# Antibody recognition of a putative homing endonuclease

The target is a putative homing endonuclease from Candidatus Woesebacteria bacterium RBG_13_36_22.

Target sequence: MKIDRAKVYDKYGGHCAYCGVIITIKQMQVDHLWPLCLSYRLPEVNLNRSENLMPSCRKCNNHKHRMQLEMWRSELALQVTRLRKNTQFDRALRFGQVKITECRIVFYFESVIGV

Starting antibody Fv, numbered sequentially along each chain: VH: QVQLTESGPGLVAPSQSLSITCTVSGFSVTYATIHWVRQPPGKGLEWLVVIFGDILELYNSALKSRLSISKDNSKSQVFLKMNSLQTDDTAMYYCAREGEDDYWGQGTTLTVSS VL: DIELTQSPATLSVTPGDSVSLSCRASQSVRSYLHWYQQKSHESPRLLIKYTSNLESGIPSRFSGSGSGTDFTLSINSVETEDFGMYFCQQDYDLRATFGGGTKLEIK

The predicted pose of the binder on its target:
Amino acid sequence: MKIDRAKVYDKYGGHCAYCGVIITIKQMQVDHLWPLCLSYRLPEVNLNRSENLMPSCRKCNNHKHRMQLEMWRSELALQVTRLRKNTQFDRALRFGQVKITECRIVFYFESVIGV
Amino acid sequence: QVQLTESGPGLVAPSQSLSITCTVSGFSVTYATIHWVRQPPGKGLEWLVVIFGDILELYNSALKSRLSISKDNSKSQVFLKMNSLQTDDTAMYYCAREGEDDYWGQGTTLTVSS
Amino acid sequence: DIELTQSPATLSVTPGDSVSLSCRASQSVRSYLHWYQQKSHESPRLLIKYTSNLESGIPSRFSGSGSGTDFTLSINSVETEDFGMYFCQQDYDLRATFGGGTKLEIK
Repeated sequence: MKIDRAKVYDKYGGHCAYCGVIITIKQMQVDHLWPLCLSYRLPEVNLNRSENLMPSCRKCNNHKHRMQLEMWRSELALQVTRLRKNTQFDRALRFGQVKITECRIVFYFESVIGV
Repeated sequence: QVQLTESGPGLVAPSQSLSITCTVSGFSVTYATIHWVRQPPGKGLEWLVVIFGDILELYNSALKSRLSISKDNSKSQVFLKMNSLQTDDTAMYYCAREGEDDYWGQGTTLTVSS
Repeated sequence: DIELTQSPATLSVTPGDSVSLSCRASQSVRSYLHWYQQKSHESPRLLIKYTSNLESGIPSRFSGSGSGTDFTLSINSVETEDFGMYFCQQDYDLRATFGGGTKLEIK
């Protein structure tokens, strides 16, 4: 199956579907929102359809890897909790050098109006 | 804030069809993942179907021939339809949203009885 | 299809006891295993997602462990509000499969 990179790039106006950073088409990675490895368990589902193909920056693509979206959201939501176990980070918090902002993990494609 | 509310007919005769509506607020159904799950009286949870945004729908294999799911994004509604009802379809029917927070409706009871 | 087998079916304990509930999958679900609590006449409540990730607002006496096919929900020092049904659920194949449940009841 042939992926139309220009079509994927245009889905979110040249933004990474996940973090929203502006990327060039050369920098873009095409990510399967639901990983292609699920094809073995879902033989009647075409996971290469355009709705499942997302423009991604390299950093987001690398971190998500083959995780399903909600597992990845859960991992992202735990990042600060894990950082607090690091002694240096915890000290920076205690001395007021860092502030933690509590927020929900919302991907760029979920916040775009009109889709 | 986030709410899901099931509404349905309550009592249905055997061989008839069921249509249950999940009305949501506090989020957009366009990208949401919504499940239907049922629970017969005194029994466990049985998953029926999921709709993943506008992308795909997956059905419980044993019930696939009798089930359909659809939605209306502008009305914030998700619809479950089940045909050829029998008495063992009597259950509490829940809709639930998958996400960072997990939300379930209160459920709506369906009784299939002559 | 993936099947989940929960054991034991019933656990009778005194408040303050520590308990472990088992869930076994018929094939690997990696870490895509979640735990729900359900009290009488209530909707299920998510406790733990992805094997060990405690849901917001859930007490720290709950913990989850395991991988692949064998999973455990642990409750340290059971409190009176913890009695009820516990279900495991997997969604590795995008189909949400539930186990048959474990009833946690007062001795």

None of these antibodies has been made or tested; their structures and binding effects are all predictions.

## The third loops near target Arg104 and Gln68

The first mutant combines heavy p.Asp101Glu and light p.Tyr92Leu. Heavy Asp101 forms a salt bridge with target Arg104, and the backbone of light Tyr92 hydrogen-bonds to target Gln68. With these mutations, the predicted hold on the target is essentially unchanged. Both interactions survive, presumably because glutamate keeps the charge and leucine offers the same backbone. The starting design remains the baseline.

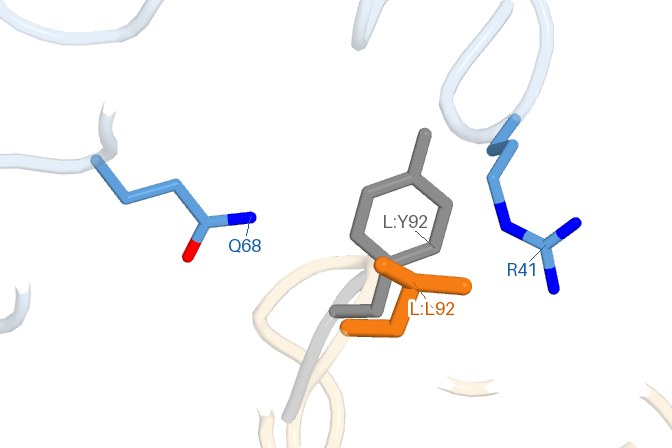
Light p.Tyr92Leu is shown near target Arg41 and Gln68, with the old side chain gray, the new one orange and target residues blue. Only one of the repeated predictions is pictured each time, with dashes for its possible hydrogen bonds; the text goes by what most predictions agree on, which may be fewer bonds.

Light p.Asp91Asn neutralizes a residue that only grazes target Gln68. When it is introduced into the baseline, predicted binding improves. The asparagine makes no closer contact, and light Gln27 loses a hydrogen bond to target Arg41, so the contacts do not explain the gain. This mutant becomes the baseline.

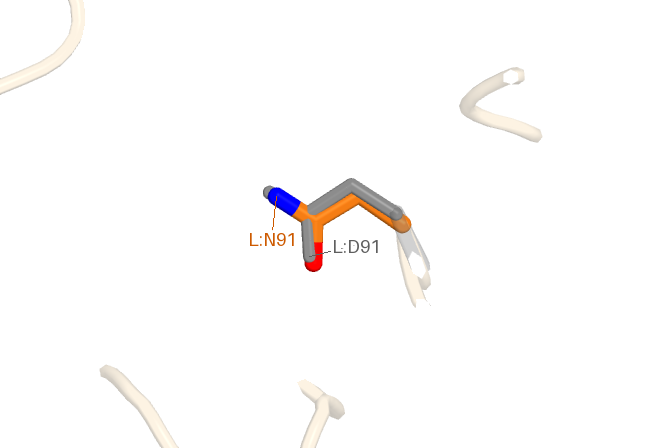
Light p.Asp91Asn is shown with no target residue near enough to draw.

## The heavy loops around target Trp34 and Phe109

Heavy p.Leu56His replaces a leucine resting against target Val45. This mutation is predicted to impair binding. Histidine keeps that contact and also reaches target Trp34, but its polar ring may suit these hydrophobic neighbors less well. Leucine stays.

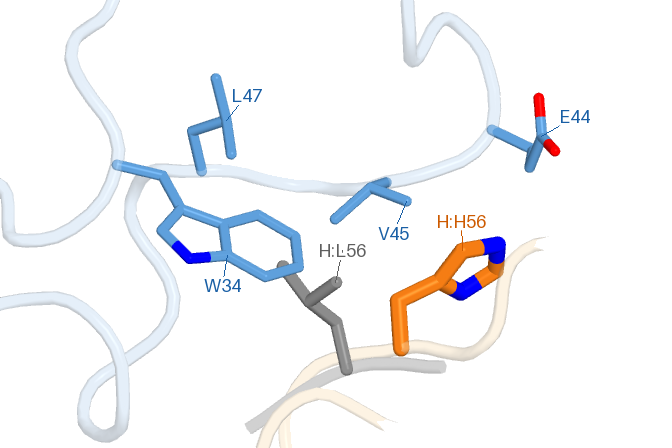
Heavy p.Leu56His is shown among target Trp34, Glu44, Val45 and Leu47.

The next mutant carries heavy p.Tyr31Ile, p.Phe52His and p.Asp54Phe. Heavy Tyr31 lies against target Phe109 and Glu110, heavy Phe52 meets target Trp34, and heavy Asp54 has no lasting partner. After these mutations, the computed affinity is higher.

Heavy Ile31 now touches target Glu110, Ile113 and Val115, heavy His52 stays on target Trp34, and heavy Phe54 reaches target Phe109 and Ile113. Covering hydrophobic surface with a ring in place of an unengaged carboxylate is a plausible benefit, although no mutation can be credited alone. All three enter the baseline.

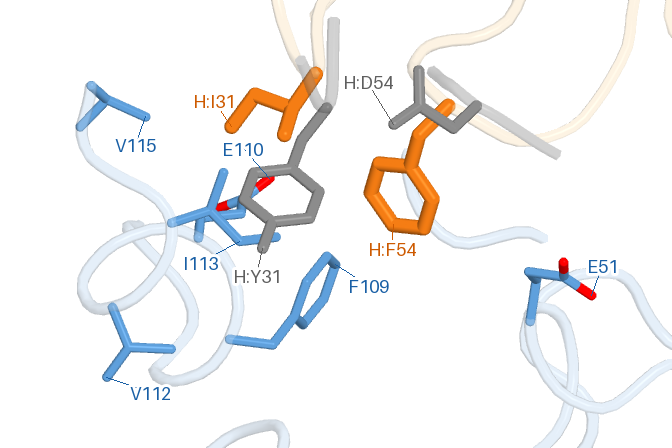
Heavy p.Tyr31Ile and p.Asp54Phe are shown with target Glu51, Phe109, Glu110, Ile113 and Val115.

Heavy p.Val29Ile, p.His52Trp and p.Glu100Gln come together. Heavy Val29 makes no consistent contact, heavy His52 touches target Trp34, and heavy Glu100 lies against target Arg73 while its backbone bonds to target Glu70. The predicted outcome for engagement of the target is little change. Each replacement keeps its predecessor's role, and the glutamine adds a hydrogen bond to the backbone of target Ile105. Light-chain contacts are both gained and lost, perhaps canceling out. The baseline stands.

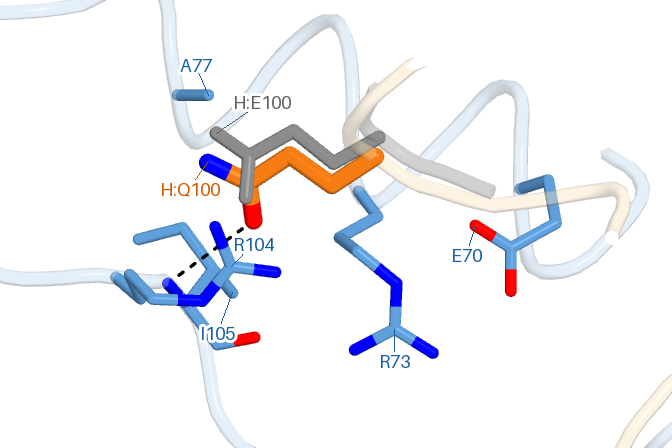
Heavy p.Glu100Gln is shown with target Glu70, Arg73, Ala77, Arg104 and Ile105.

## Around target Leu42, Gln68 and Arg73

Heavy p.Leu58Ile is paired with light p.Tyr32Phe. Heavy Leu58 touches target Leu42, while light Tyr32 covers target Gln68 and Met71 and hydrogen-bonds to the backbone of that glutamine. In the model, the pair lowers affinity sharply.

Both replacements preserve their packing, but phenylalanine lacks the hydroxyl, and the hydrogen bond disappears. That is a likely cost, though the branched isoleucine and losses elsewhere, including a salt bridge from light Arg95 to target Glu44, may contribute. Neither mutation is kept.

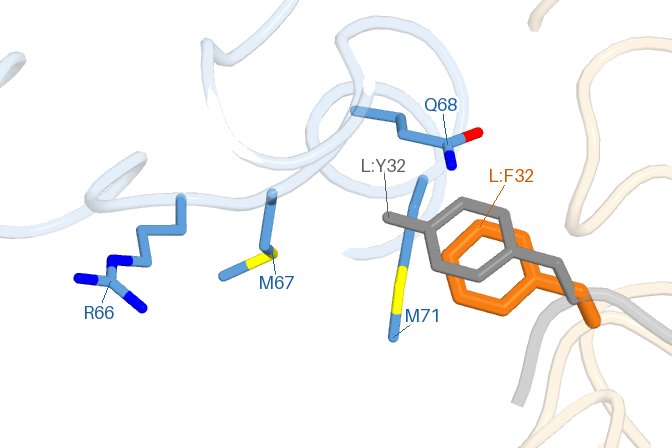
Light p.Tyr32Phe is shown beside target Arg66, Met67, Gln68 and Met71.

Heavy p.Glu100Gln is next made alone, at the glutamate contacting target Glu70 and Arg73. With this mutation, the modelled hold on the target is about the same. Glutamine keeps the backbone hydrogen bond and the packing, which suggests that neither needs a negative charge. The baseline retains glutamate.

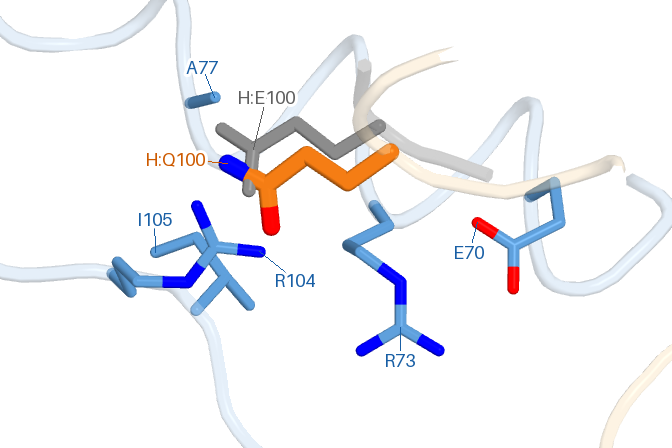
Heavy p.Glu100Gln is shown near target Glu70, Arg73, Arg104 and Ile105.

Heavy p.Gly53Leu comes with light p.Arg95Phe. The glycine has no regular target partner, and the arginine forms the salt bridge with target Glu44. When both mutations are introduced into the baseline, computed binding improves.

Heavy Leu53 reaches target Phe109, and light Phe95 settles against target Leu42, which light Leu94 releases. Salt bridges on a protein surface compete with water, so the new hydrophobic contacts may outweigh the lost ion pair. The two contributions cannot be separated, and both mutations join the baseline.

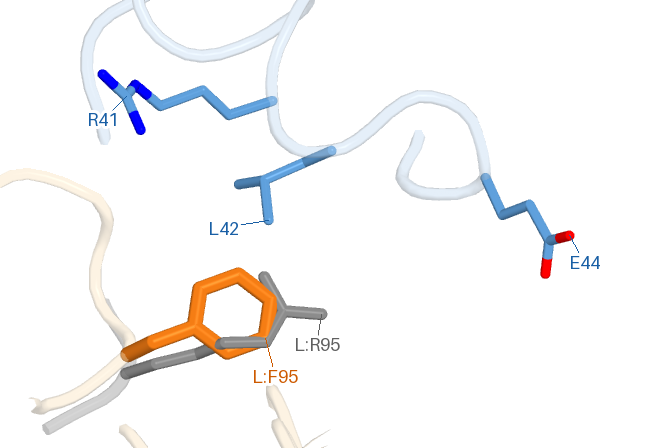
Light p.Arg95Phe is shown with target Arg41, Leu42 and Glu44.

Heavy p.Glu100Gln returns on this baseline, where the glutamate touches target Arg73 and hydrogen-bonds to the backbone of target Ile105. The mutation is expected to make no real difference to binding. Glutamine reproduces both contacts, again implying that the charge is dispensable. It is not adopted.

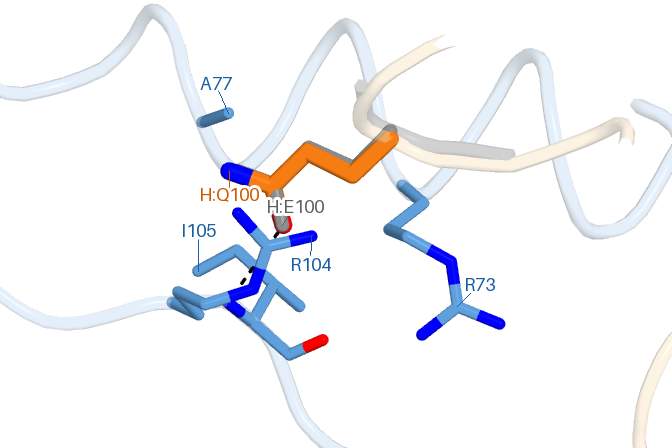
Heavy p.Glu100Gln is shown beside target Arg73, Ala77, Arg104 and Ile105.

Heavy p.Leu58Ser shortens a side chain lying against target Leu42. After this mutation, the predicted affinity is much the same. Serine scarcely reaches the target leucine, but heavy Leu56 and light Leu94 now contact it and may compensate. The baseline is unaltered.

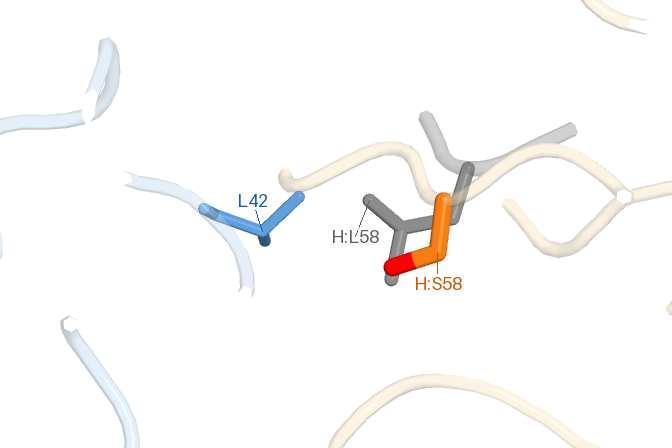
Heavy p.Leu58Ser is shown next to target Leu42.

Heavy p.Glu100Gln is then combined with light p.Leu94Gly. The glutamate contacts target Arg73 and Ile105, and the leucine sits against target Trp34 and Leu38. The computed outcome for engagement is no appreciable change. Glutamine keeps both partners, whereas glycine gives up the leucine's packing. Heavy Ile55 gains contacts with target Leu33, Trp34 and Arg49, possibly offsetting that loss. Neither mutation is carried forward.

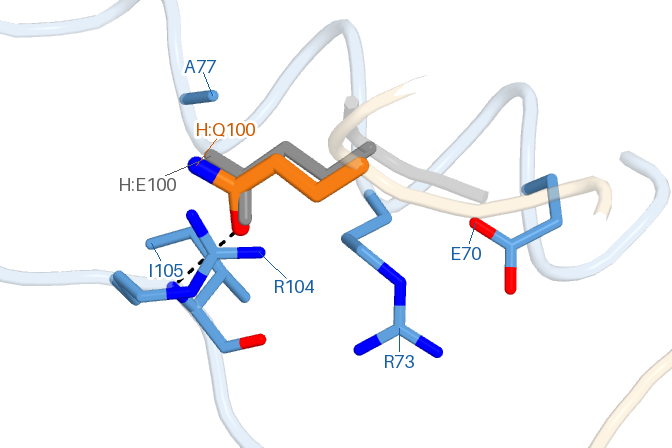
Heavy p.Glu100Gln is shown among target Glu70, Arg73, Arg104 and Ile105.

## The light loops facing target Met71 and Leu38

Light p.Tyr50Ile accompanies light p.Leu94Ile. The tyrosine spans target Glu70, Met71 and Ser74 and hydrogen-bonds to the methionine's backbone, while the leucine touches target Trp34 and Leu38. Together, these mutations greatly lower the predicted affinity.

Light Ile50 contacts target Ser74 and Leu78 without the hydrogen bond, and light Tyr32 also loses its bond to target Gln68. Light Ile94 leaves target Trp34 but adds target Arg41, Leu42 and Gln68. Disruption of the tyrosine contacts is a plausible cause, though either mutation could contribute. The baseline stays.

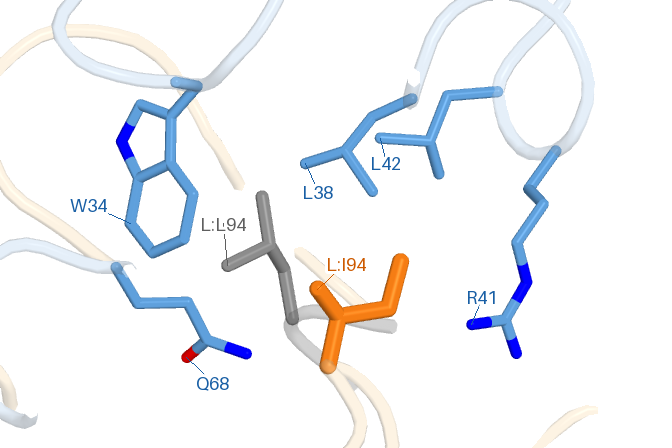
Light p.Leu94Ile is shown with target Trp34, Leu38, Arg41, Leu42 and Gln68.

Light p.Tyr50Gln changes only the tyrosine lying across target Glu70, Met71 and Ser74. With this mutation, the predicted hold on the target loosens. Glutamine still touches target Met71 and hydrogen-bonds to target Ser74 and the backbone of target Glu70. These bonds apparently cannot replace a broad ring on the helix and its original hydrogen bond. Tyrosine is retained.

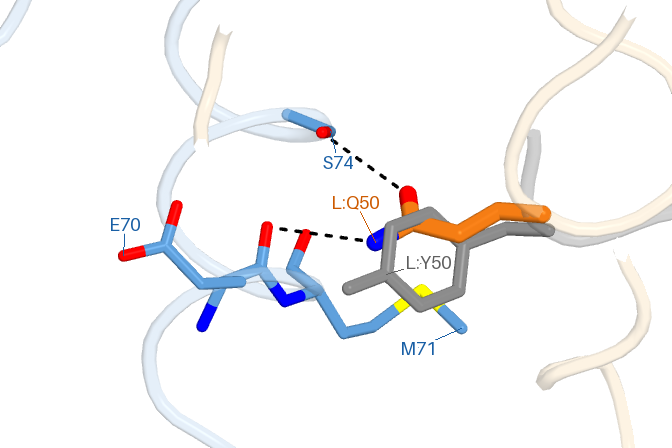
Light p.Tyr50Gln is shown against target Glu70, Met71 and Ser74.

Light p.Tyr50Met and p.Tyr92Trp replace that same tyrosine and another, which touches target Leu38 and bonds through its backbone to target Gln68. When they are introduced into the baseline, modelled binding declines steeply. Light Met50 keeps only the packing against target Met71, and light Trp92 merely brushes the tyrosine's former partners. Both hydrogen bonds are gone. Methionine may cover the helix poorly, and tryptophan may be too bulky for its site. Neither is kept.

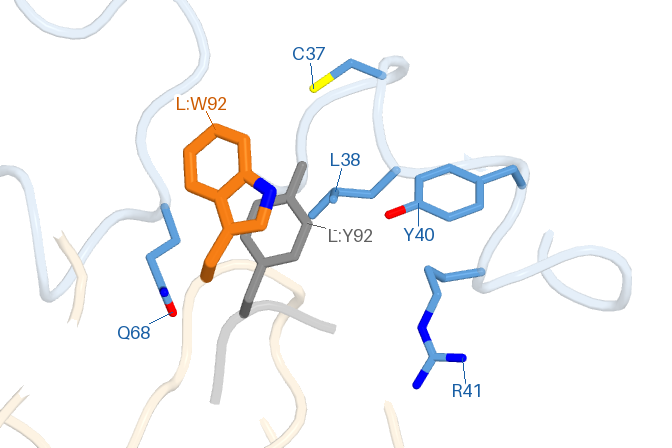
Light p.Tyr92Trp is shown near target Cys37, Leu38, Tyr40, Arg41 and Gln68.

Heavy p.Glu100Pro is combined with light p.Tyr32Arg and p.Leu94Tyr. The glutamate contacts target Arg73 and Ile105, the tyrosine target Gln68 and Met71, and the leucine target Trp34 and Leu38. This combination is predicted to impair binding severely.

Packing persists at all three positions and broadens at light Tyr94, but the hydrogen bonds from the other two to the backbones of target Ile105 and Gln68 vanish. Loss of the light Tyr32 bond echoes the phenylalanine mutant, suggesting a shared cause without isolating it. The baseline is kept.

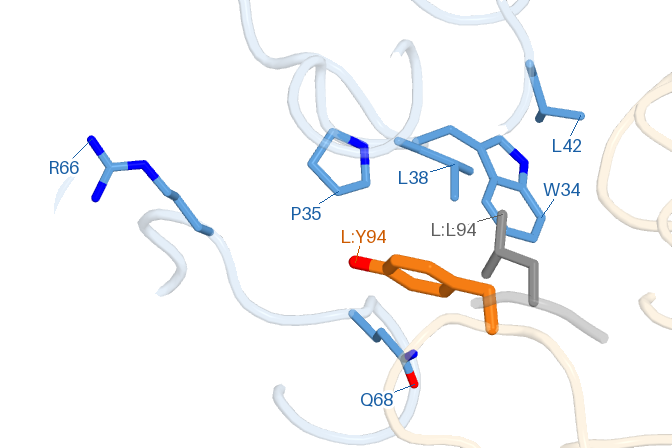
Light p.Leu94Tyr is shown with target Trp34, Pro35, Leu38, Leu42, Arg66 and Gln68.

## The interface as a whole

The best design carries heavy p.Tyr31Ile, p.Phe52His, p.Gly53Leu and p.Asp54Phe, with light p.Asp91Asn and p.Arg95Phe. It is predicted to bind far better than the starting antibody, and its interface is modelled with confidence.

Final sequence: VH: QVQLTESGPGLVAPSQSLSITCTVSGFSVTIATIHWVRQPPGKGLEWLVVIHLFILELYNSALKSRLSISKDNSKSQVFLKMNSLQTDDTAMYYCAREGEDDYWGQGTTLTVSS VL: DIELTQSPATLSVTPGDSVSLSCRASQSVRSYLHWYQQKSHESPRLLIKYTSNLESGIPSRFSGSGSGTDFTLSINSVETEDFGMYFCQQNYDLFATFGGGTKLEIK

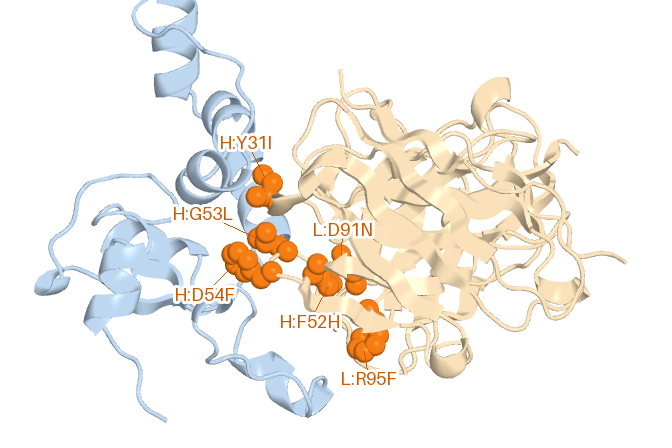
The final complex is shown with the target pale blue, the antibody pale orange and side chains that differ from the start as orange spheres.

The predictions favor tyrosines at light positions 32 and 50, each combining ring packing with a hydrogen bond to the target backbone, at Gln68 and Met71 respectively. The evidence is direct for position 50 and rests on combined mutations for position 32.

They also favor hydrophobic side chains at heavy positions 31, 53 and 54, around target Phe109 and Ile113, and at light position 95, against target Leu42, although these gains come in groups. Leucine is preferred to histidine at heavy position 56, and asparagine to aspartate at light position 91.

Heavy position 100 accepts glutamate or glutamine, heavy position 58 tolerates serine, and either acidic residue at heavy position 101 pairs with target Arg104. Above all, the predictions argue against replacing light Tyr32 or Tyr50, even with side chains that keep some packing or offer new hydrogen bonds.